# Substitutions in a minibinder against a YlbF family regulator

The target was a YlbF family regulator from Bacillota.

Target sequence: MLQIFKALNDNKKKIREFDPVSIQRIKEGAYLTKLTSEAQVAARKCDFFAGNAFDQEVKKYFEDEAKLLRKSAGVLQQYYESITTE

Starting binder sequence: SRMKEAVKELLEIIKQMPPAGSGSIATLATAVIVAIKKVPNPDQKAIRELEDAIEKFKNGEISKKEFKDAVIAVMERVVNN

Structure prediction before any mutation:
């Protein structure tokens, strides 16, 4: 029982890493998606800070940063799409 | 090229970010490394320089401004070569 369960866990781990070429391609795609999501989350945090800012210069700073982060996420998304269609 | 176009757009964005946004710059620099790696015959020097800058920044070995300037310098070389 325990040895079979351990073997199943090892196989689940190996399925994720068993084909090194496919695993590298999956890791690279997931990493681009993760980085895109990080930029979008950071943009939403900037929106929150801007909405709670009393100082108009601080508010403007966070609004501009959110815009830059969303533009960055768009660039990453477009690049990801360009490399997955080739 | 698609890689250079993406790097150029990210470079223009990074130039507008203050050094206080160094966490965002590190995320974007990491994305640039991935973009460079996807082309045939990647610029290994650029990859190494960006990885070094990110590592030094995370270790506190360089300032936020030094980090931003290093990332910009590498990206400008990638775009212009």
């Amino acid at each position: 029982m325990l040895q079979i369960f351990k073997a199943l866990n090892d196989n689940k781990k190996k399925i994720r890493e068993f084909d090194p070429v496919s695993i590298q391609r999956i890791k690279e795609g997931a990493y681009l998606t993760k980085l895109t999501s990080e930029a979008q989350v950071a943009a939403r945090k900037c929106d929150f800070f801007a909405g709670n800012a009393f100082d108009q210069e601080v508010k403007k700073y966070f609004e501009d940063e959110a815009k830059l982060l969303r533009k960055s996420a768009g660039v990453l998304q477009q690049y990801y799409e360009s490399i997955t269609t080739e | 090229s698609r890689m250079k176009e993406a790097v150029k757009e990210l470079l223009e964005i990074i130039k507008q970010m203050p050094p206080a946004g160094s966490g965002s710059i590190a995320t974007l620099a990491t994305a640039v490394i991935v973009a460079i790696k996807k082309v045939p015959n990647p610029d290994q020097k650029a990859i190494r320089e960006l990885e070094d800058a990110i590592e030094k920044f995370k270790n506190g070995e360089i300032s936020k401004k030094e980090f931003k300037d290093a990332v910009i310098a590498v990206m400008e070389r990638v775009v212009n070569n």

All structures and effects on binding described here came from computational prediction, and none from laboratory measurement.

1. The predicted consequence of p.Ala31Phe was preserved binding. In the binder's second helix, Ala31 had touched target Leu76, and the phenyl ring reached target Leu32, Leu35 and Tyr79 as well. However, the backbone hydrogen bond from binder Ala35 to target Tyr79 disappeared, which may have cancelled the benefit of the added packing. The starting design remained the template.

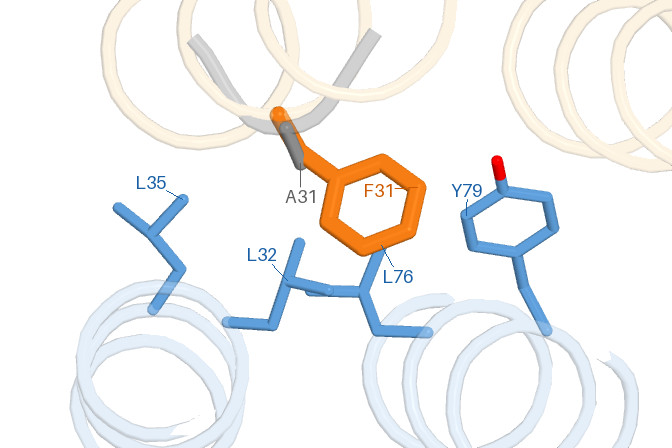
The p.Ala31Phe substitution, with the old side chain in gray, the new one in orange, and target Leu32, Leu35, Leu76 and Tyr79 in blue. Throughout, dashed lines are the polar contacts of just the one model drawn; some don't hold up in repeat predictions, and the text doesn't count them.

2. In the candidate carrying p.Ala6Arg, p.Leu28Lys and p.Lys38Ala, the modelled interaction was greatly weakened, and the binder could not be placed reliably. Binder Ala6 had rested against target Tyr79, Leu28 against target Ser72, and Lys38 against target Glu28 and Ile83. Putting long, charged side chains at nonpolar packing positions was plausibly costly, but no single substitution could be blamed. None was kept.

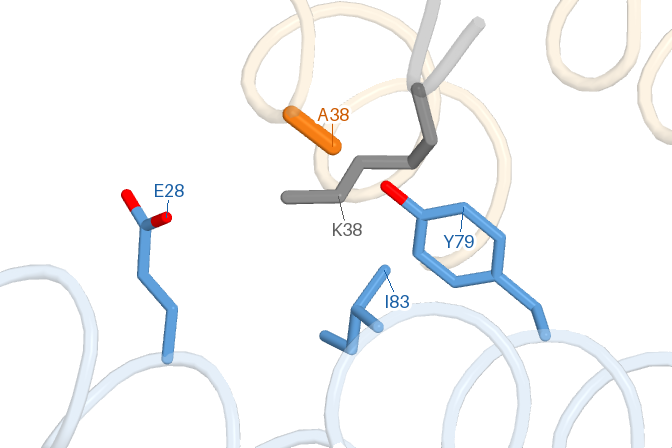
The p.Lys38Ala substitution beside target Glu28, Tyr79 and Ile83.

3. Together, p.Ile13Val, p.Ala31Val and p.Lys38Met made predicted binding much weaker and were dropped. They shortened the side chain lying across target Leu68, Lys71 and Ser72, added a branch beside target Leu76, and removed a positive charge near target Glu28. Any of these could have mattered, and there was no dependable model of the complex to distinguish them.

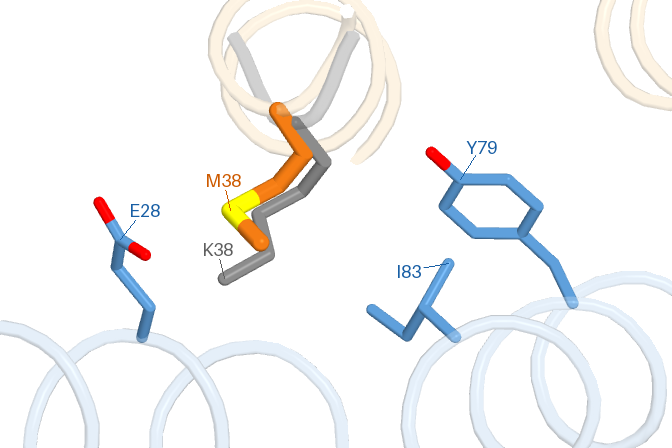
The p.Lys38Met substitution, overlaid on the template's pose, with target Glu28, Tyr79 and Ile83.

4. The computed consequence of p.Glu9Phe was greatly weakened binding. Glu9, in the binder's first helix, had leaned on target Val75. An aromatic ring might seem a good partner for valine, yet the candidate had no well-defined binding mode, and the original contact did not explain so large a loss. The template was unchanged.

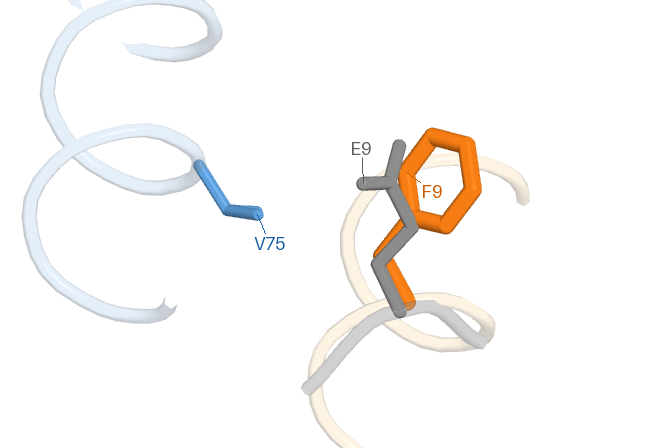
The p.Glu9Phe substitution next to target Val75.

5. In the p.Ala35Ile candidate, the predicted interaction was strengthened. Ala35, in the binder's second helix, had both touched target Tyr79 and made a backbone hydrogen bond to it, whereas isoleucine kept only the packing. Its larger nonpolar surface probably covered the ring well enough, in this setting, to outweigh the lost bond. This candidate became the template.

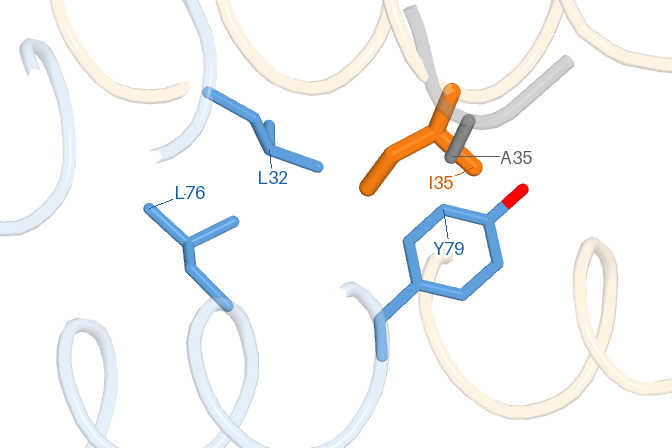
The p.Ala35Ile substitution among target Leu32, Leu76 and Tyr79.

6. Combining p.Leu10Phe, p.Ser24Val and p.Val34Ile made modelled binding far weaker and left the binder's placement uncertain. Binder Leu10 had fitted against target Ser72, Val75 and Leu76, Ser24 had hydrogen-bonded to target Glu65, and Val34 had met target Tyr31 and Leu32. Valine lacks serine's hydroxyl, and the other substitutions added bulk, so a lost bond or crowding could have been responsible. All three were discarded.

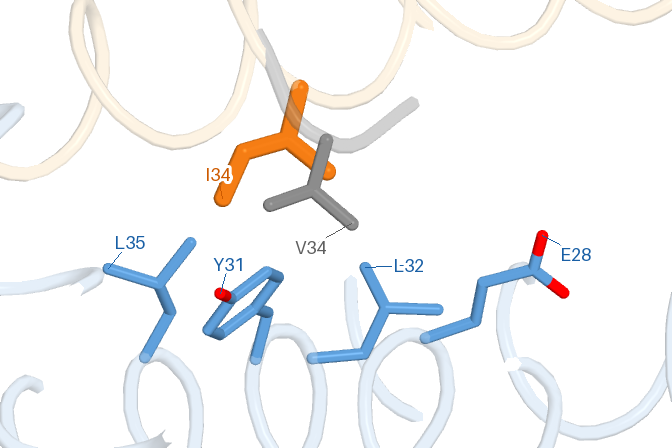
The p.Val34Ile substitution with target Glu28, Tyr31, Leu32 and Leu35.

7. The predicted result of p.Thr27Leu was strengthened binding. Thr27, in the binder's second helix, had only grazed target Leu35 and Glu38, while leucine settled against target Glu38 and Ala39. The longer side chain apparently filled space that threonine could not reach, and leucine also generally suits a helix better. Although binder Met17 lost contact with target Leu69, the substitution joined the template.

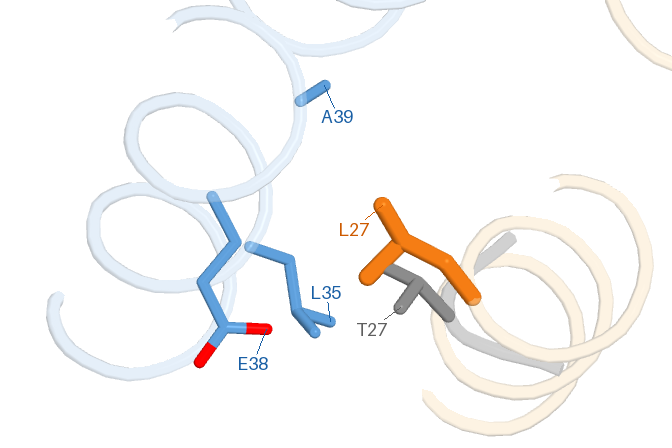
The p.Thr27Leu substitution facing target Leu35, Glu38 and Ala39.

8. In the p.Met3Trp candidate, the computed interaction was preserved. Near the start of the binder's first helix, methionine had brushed target Tyr79, and tryptophan made fuller contact with it. Extra packing at this end of the helix seemed to be worth little, and the template kept Met3.

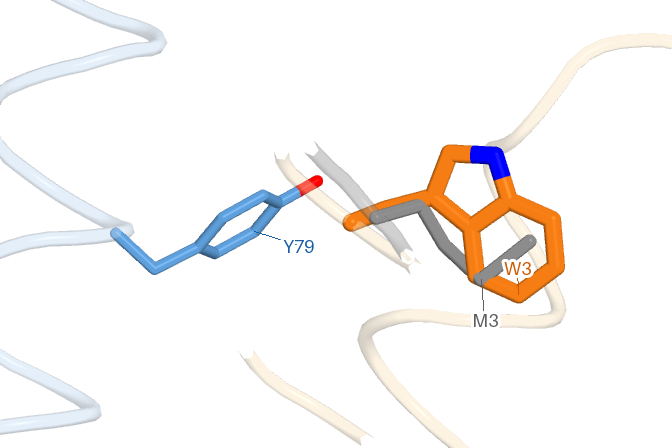
The p.Met3Trp substitution beside target Tyr79.

9. The p.Leu10Ile substitution made no appreciable difference to predicted binding. Either isomer, projecting from the binder's first helix, covered target Ser72, Val75 and Leu76, suggesting that the exact branching was unimportant. Binder Arg2 also gained packing against target Glu86, without evident benefit. Leucine stayed in the template.

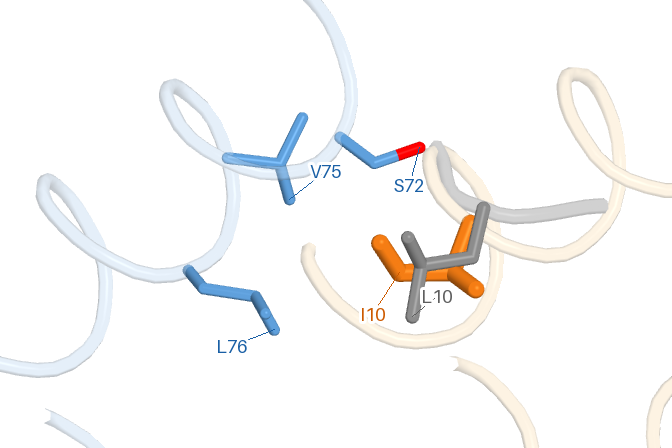
The p.Leu10Ile substitution against target Ser72, Val75 and Leu76.

10. The modelled consequence of p.Lys38Thr was strengthened binding. At the end of the binder's second helix, lysine had formed a salt bridge with target Glu28. Threonine gave that up but still touched Glu28, packed against target Tyr79 and Ile83, and hydrogen-bonded to the tyrosine. Binder Val34 and Lys37 also came into contact with Glu28. A compact side chain offering both a methyl and a hydroxyl presumably fitted more closely than the flexible lysine. It was carried forward.

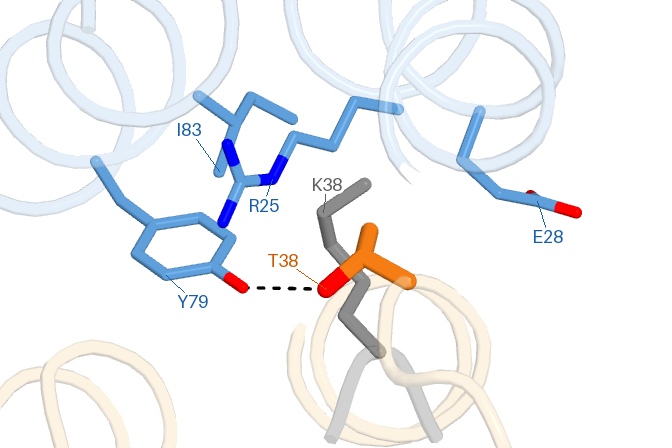
The p.Lys38Thr substitution with target Arg25, Glu28, Tyr79 and Ile83.

11. In the candidate combining p.Gly21Ala, p.Val34His and p.Ile35Ala, the predicted interaction was strengthened. Binder His34 kept valine's contacts with target Tyr31 and Leu32 and hydrogen-bonded to target Glu28, which valine had merely touched. In the binder's loop, Ala21 retained the backbone hydrogen bond to target Tyr61, and the restored Ala35 still met target Tyr79. Elsewhere, binder Leu27 and Ala31 gained contact with target Leu35, and binder Arg2 with Tyr79, while binder Leu10 parted from target Leu76. Histidine's polar ring looked well suited to a partly acidic, partly nonpolar site, but its contribution was not isolated. All three substitutions entered the template.

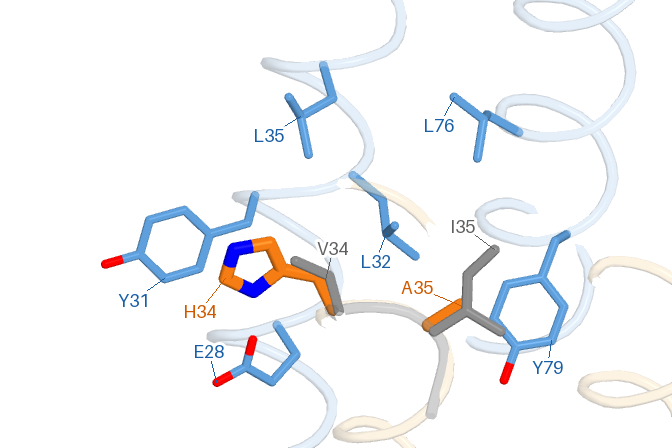
The p.Val34His and p.Ile35Ala substitutions with target Glu28, Tyr31, Leu32, Leu35, Leu76 and Tyr79.

12. Introducing p.Arg2Pro left computed binding much the same. Binder Arg2 had made a salt bridge with target Glu86 and a hydrogen bond to the backbone of target Ser82, and proline retained only its packing against target Tyr79. Those polar contacts at the chain's end probably contributed little, as is common where water competes for them. The template was retained.

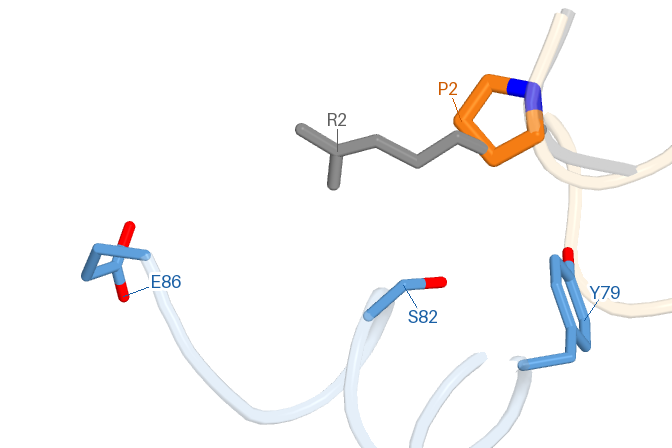
The p.Arg2Pro substitution near target Tyr79, Ser82 and Glu86.

13. The predicted outcome of p.Ala6Pro was preserved binding. Proline sat against target Tyr79 as alanine had, although binder Ala35 lost its contact with that ring. Proline often disrupts helices, but its compact shape and its place early in the first helix may have made it tolerable. It was not adopted.

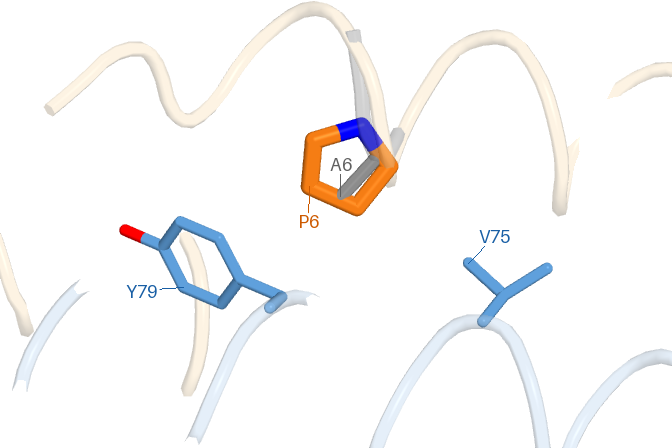
The p.Ala6Pro substitution alongside target Val75 and Tyr79.

14. In the candidate with p.Glu9Lys, p.Leu11Ala and p.Ala35Ile, the modelled interaction was preserved. Binder Lys9 still lay against target Val75 despite the charge reversal, and position 11 had no consistent partner on the target in either form. Binder Ile35 reached target Leu32 as well as Tyr79, and His34 gained packing against target Glu28. In exchange, binder Arg2 left Tyr79, Pro40 left target Val21, and Lys37 lost its backbone hydrogen bond to target Gln24. These losses, or the accompanying substitutions, may have offset the advantage isoleucine showed earlier. The template did not change.

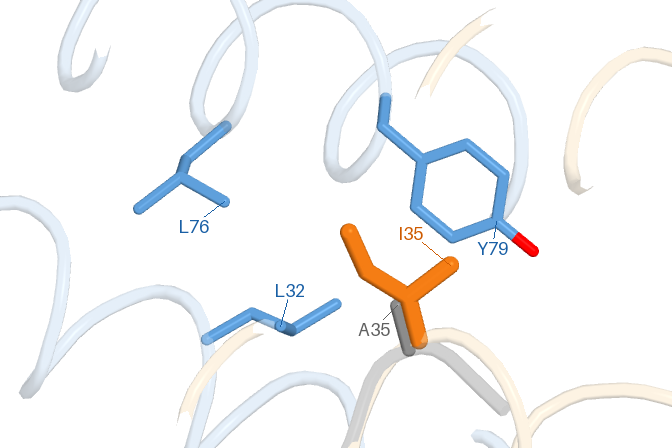
The p.Ala35Ile substitution with target Leu32, Leu76 and Tyr79.

15. On the current template, p.Ala31Phe made predicted binding weaker and was rejected. This time the ring touched only target Leu35 and Leu76, which alanine already reached. Meanwhile, binder Leu27 lost contact with target Leu35, His34 with target Leu32, and the Lys37 backbone with target Gln24. The same substitution had been neutral in the starting design, so the remodelled second helix probably left less room for a ring.

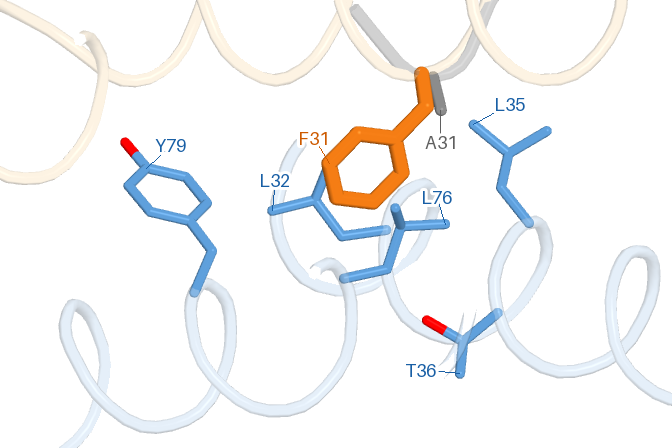
The p.Ala31Phe substitution amid target Leu32, Leu35, Thr36, Leu76 and Tyr79.

16. The computed consequence of p.Gln16Ser was preserved binding. At the end of the binder's first helix, both side chains touched target Leu68, so glutamine's length and amide appeared dispensable. With nothing gained, the template kept Gln16.

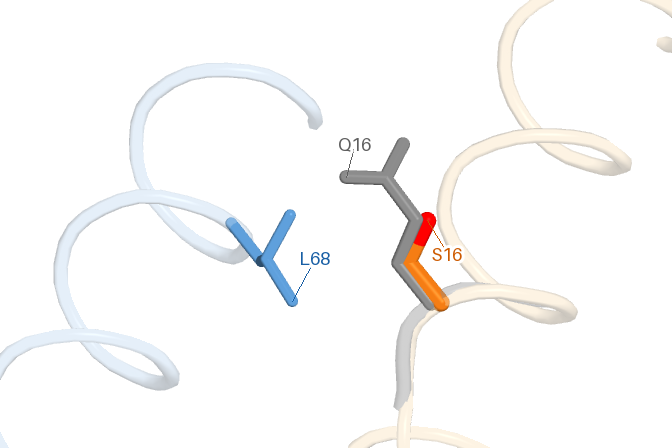
The p.Gln16Ser substitution next to target Leu68.

17. In the candidate bearing p.Met3Gly, p.Ile13Thr and p.Lys37Glu, the predicted interaction was weakened. Binder Gly3 scarcely reached target Tyr79, against which methionine had packed. Binder Thr13 held on to target Leu68 but lost Lys71 and Ser72, and Glu37 placed a negative charge beside target Glu28. New contacts from binder Arg2 to target Ser82 and from His34 to target Leu35 did not compensate. Reduced packing and charge repulsion were both plausible causes, and none of the substitutions was kept.

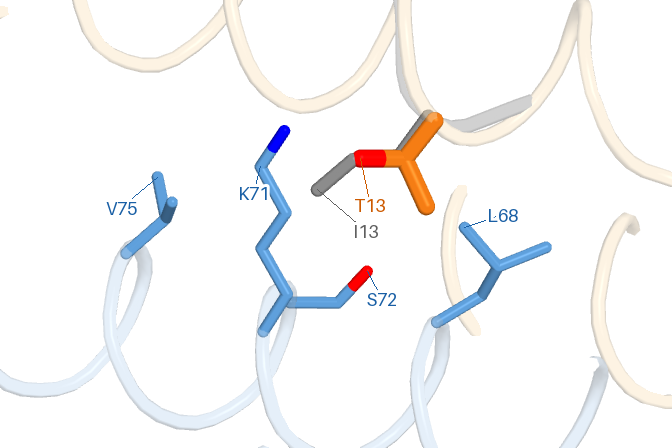
The p.Ile13Thr substitution facing target Leu68, Lys71, Ser72 and Val75.

18. The p.Ile13Leu substitution made essentially no difference to modelled binding. Leucine kept the contacts with target Lys71 and Ser72 but not Leu68, while binder Ala21 gained contact with target Glu65. An aliphatic side chain of the same size seemed sufficient here, and the template retained Ile13.

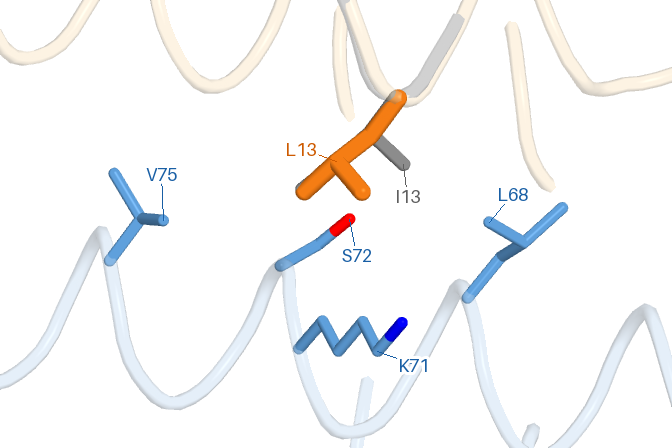
The p.Ile13Leu substitution beside target Leu68, Lys71, Ser72 and Val75.

19. The predicted consequence of p.Ser24Thr was preserved binding. Early in the binder's second helix, threonine reproduced serine's hydrogen bond to target Glu65 and its packing against target Leu69, probably because the hydroxyl was conserved. Binder Arg2 gained contact with target Ser82, while Ala21 lost its backbone bond to target Tyr61 and Pro40 its contact with target Val21. Serine was retained.

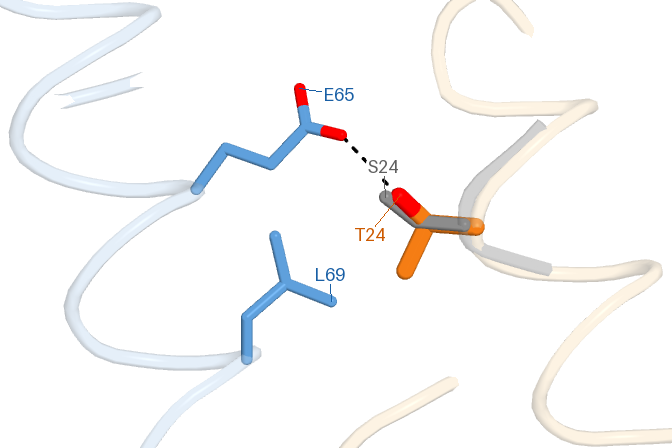
The p.Ser24Thr substitution with target Glu65 and Leu69.

The best design overall was candidate 11, which differed from the start by p.Gly21Ala, p.Thr27Leu, p.Val34His and p.Lys38Thr. Its predicted binding was far stronger than that of the starting design, and its interface was modelled with confidence.

Final binder sequence: SRMKEAVKELLEIIKQMPPAASGSIALLATAVIHAIKTVPNPDQKAIRELEDAIEKFKNGEISKKEFKDAVIAVMERVVNN

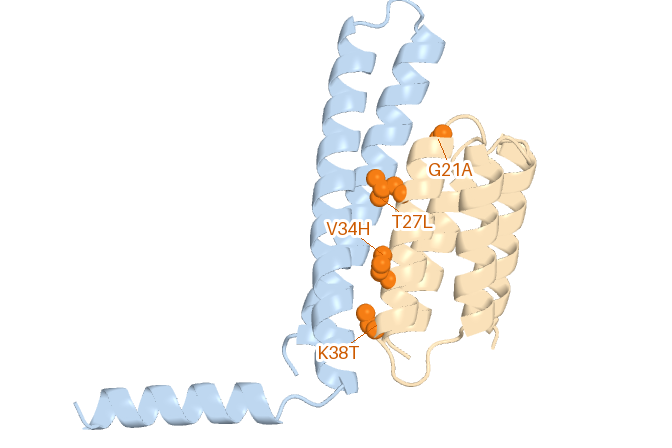
The whole final complex, with the target in pale blue, the binder in pale orange, and side chains that differ from the start as orange spheres.

The predictions favored a binder whose second helix matched the target closely in size and polarity. The clearest preferences were leucine at position 27, reaching target Leu35, Glu38 and Ala39, and threonine at 38, packing and hydrogen-bonding at target Tyr79. Histidine at 34, bonded to target Glu28, was supported only in combination. Position 24 accepted serine or threonine, each offering a hydroxyl to target Glu65. Position 31 was best left small, and isoleucine at 35 helped in an early template but was not needed in the final one.

Along the binder's first helix, the models favored leucine or isoleucine at positions 10 and 13, covering the target helix from Leu68 to Val75. Binder positions 2, 3, 6 and 16 each tolerated a single substitution without improving. The predictions argued directly against phenylalanine at position 9, and at 31 once the neighboring positions had been refitted. More tentatively, since these changes came in groups, they argued against long, charged side chains at 6 and 28, an aromatic ring at 10, a smaller residue at 13, loss of the hydroxyl at 24, and an acidic residue at 37 facing target Glu28.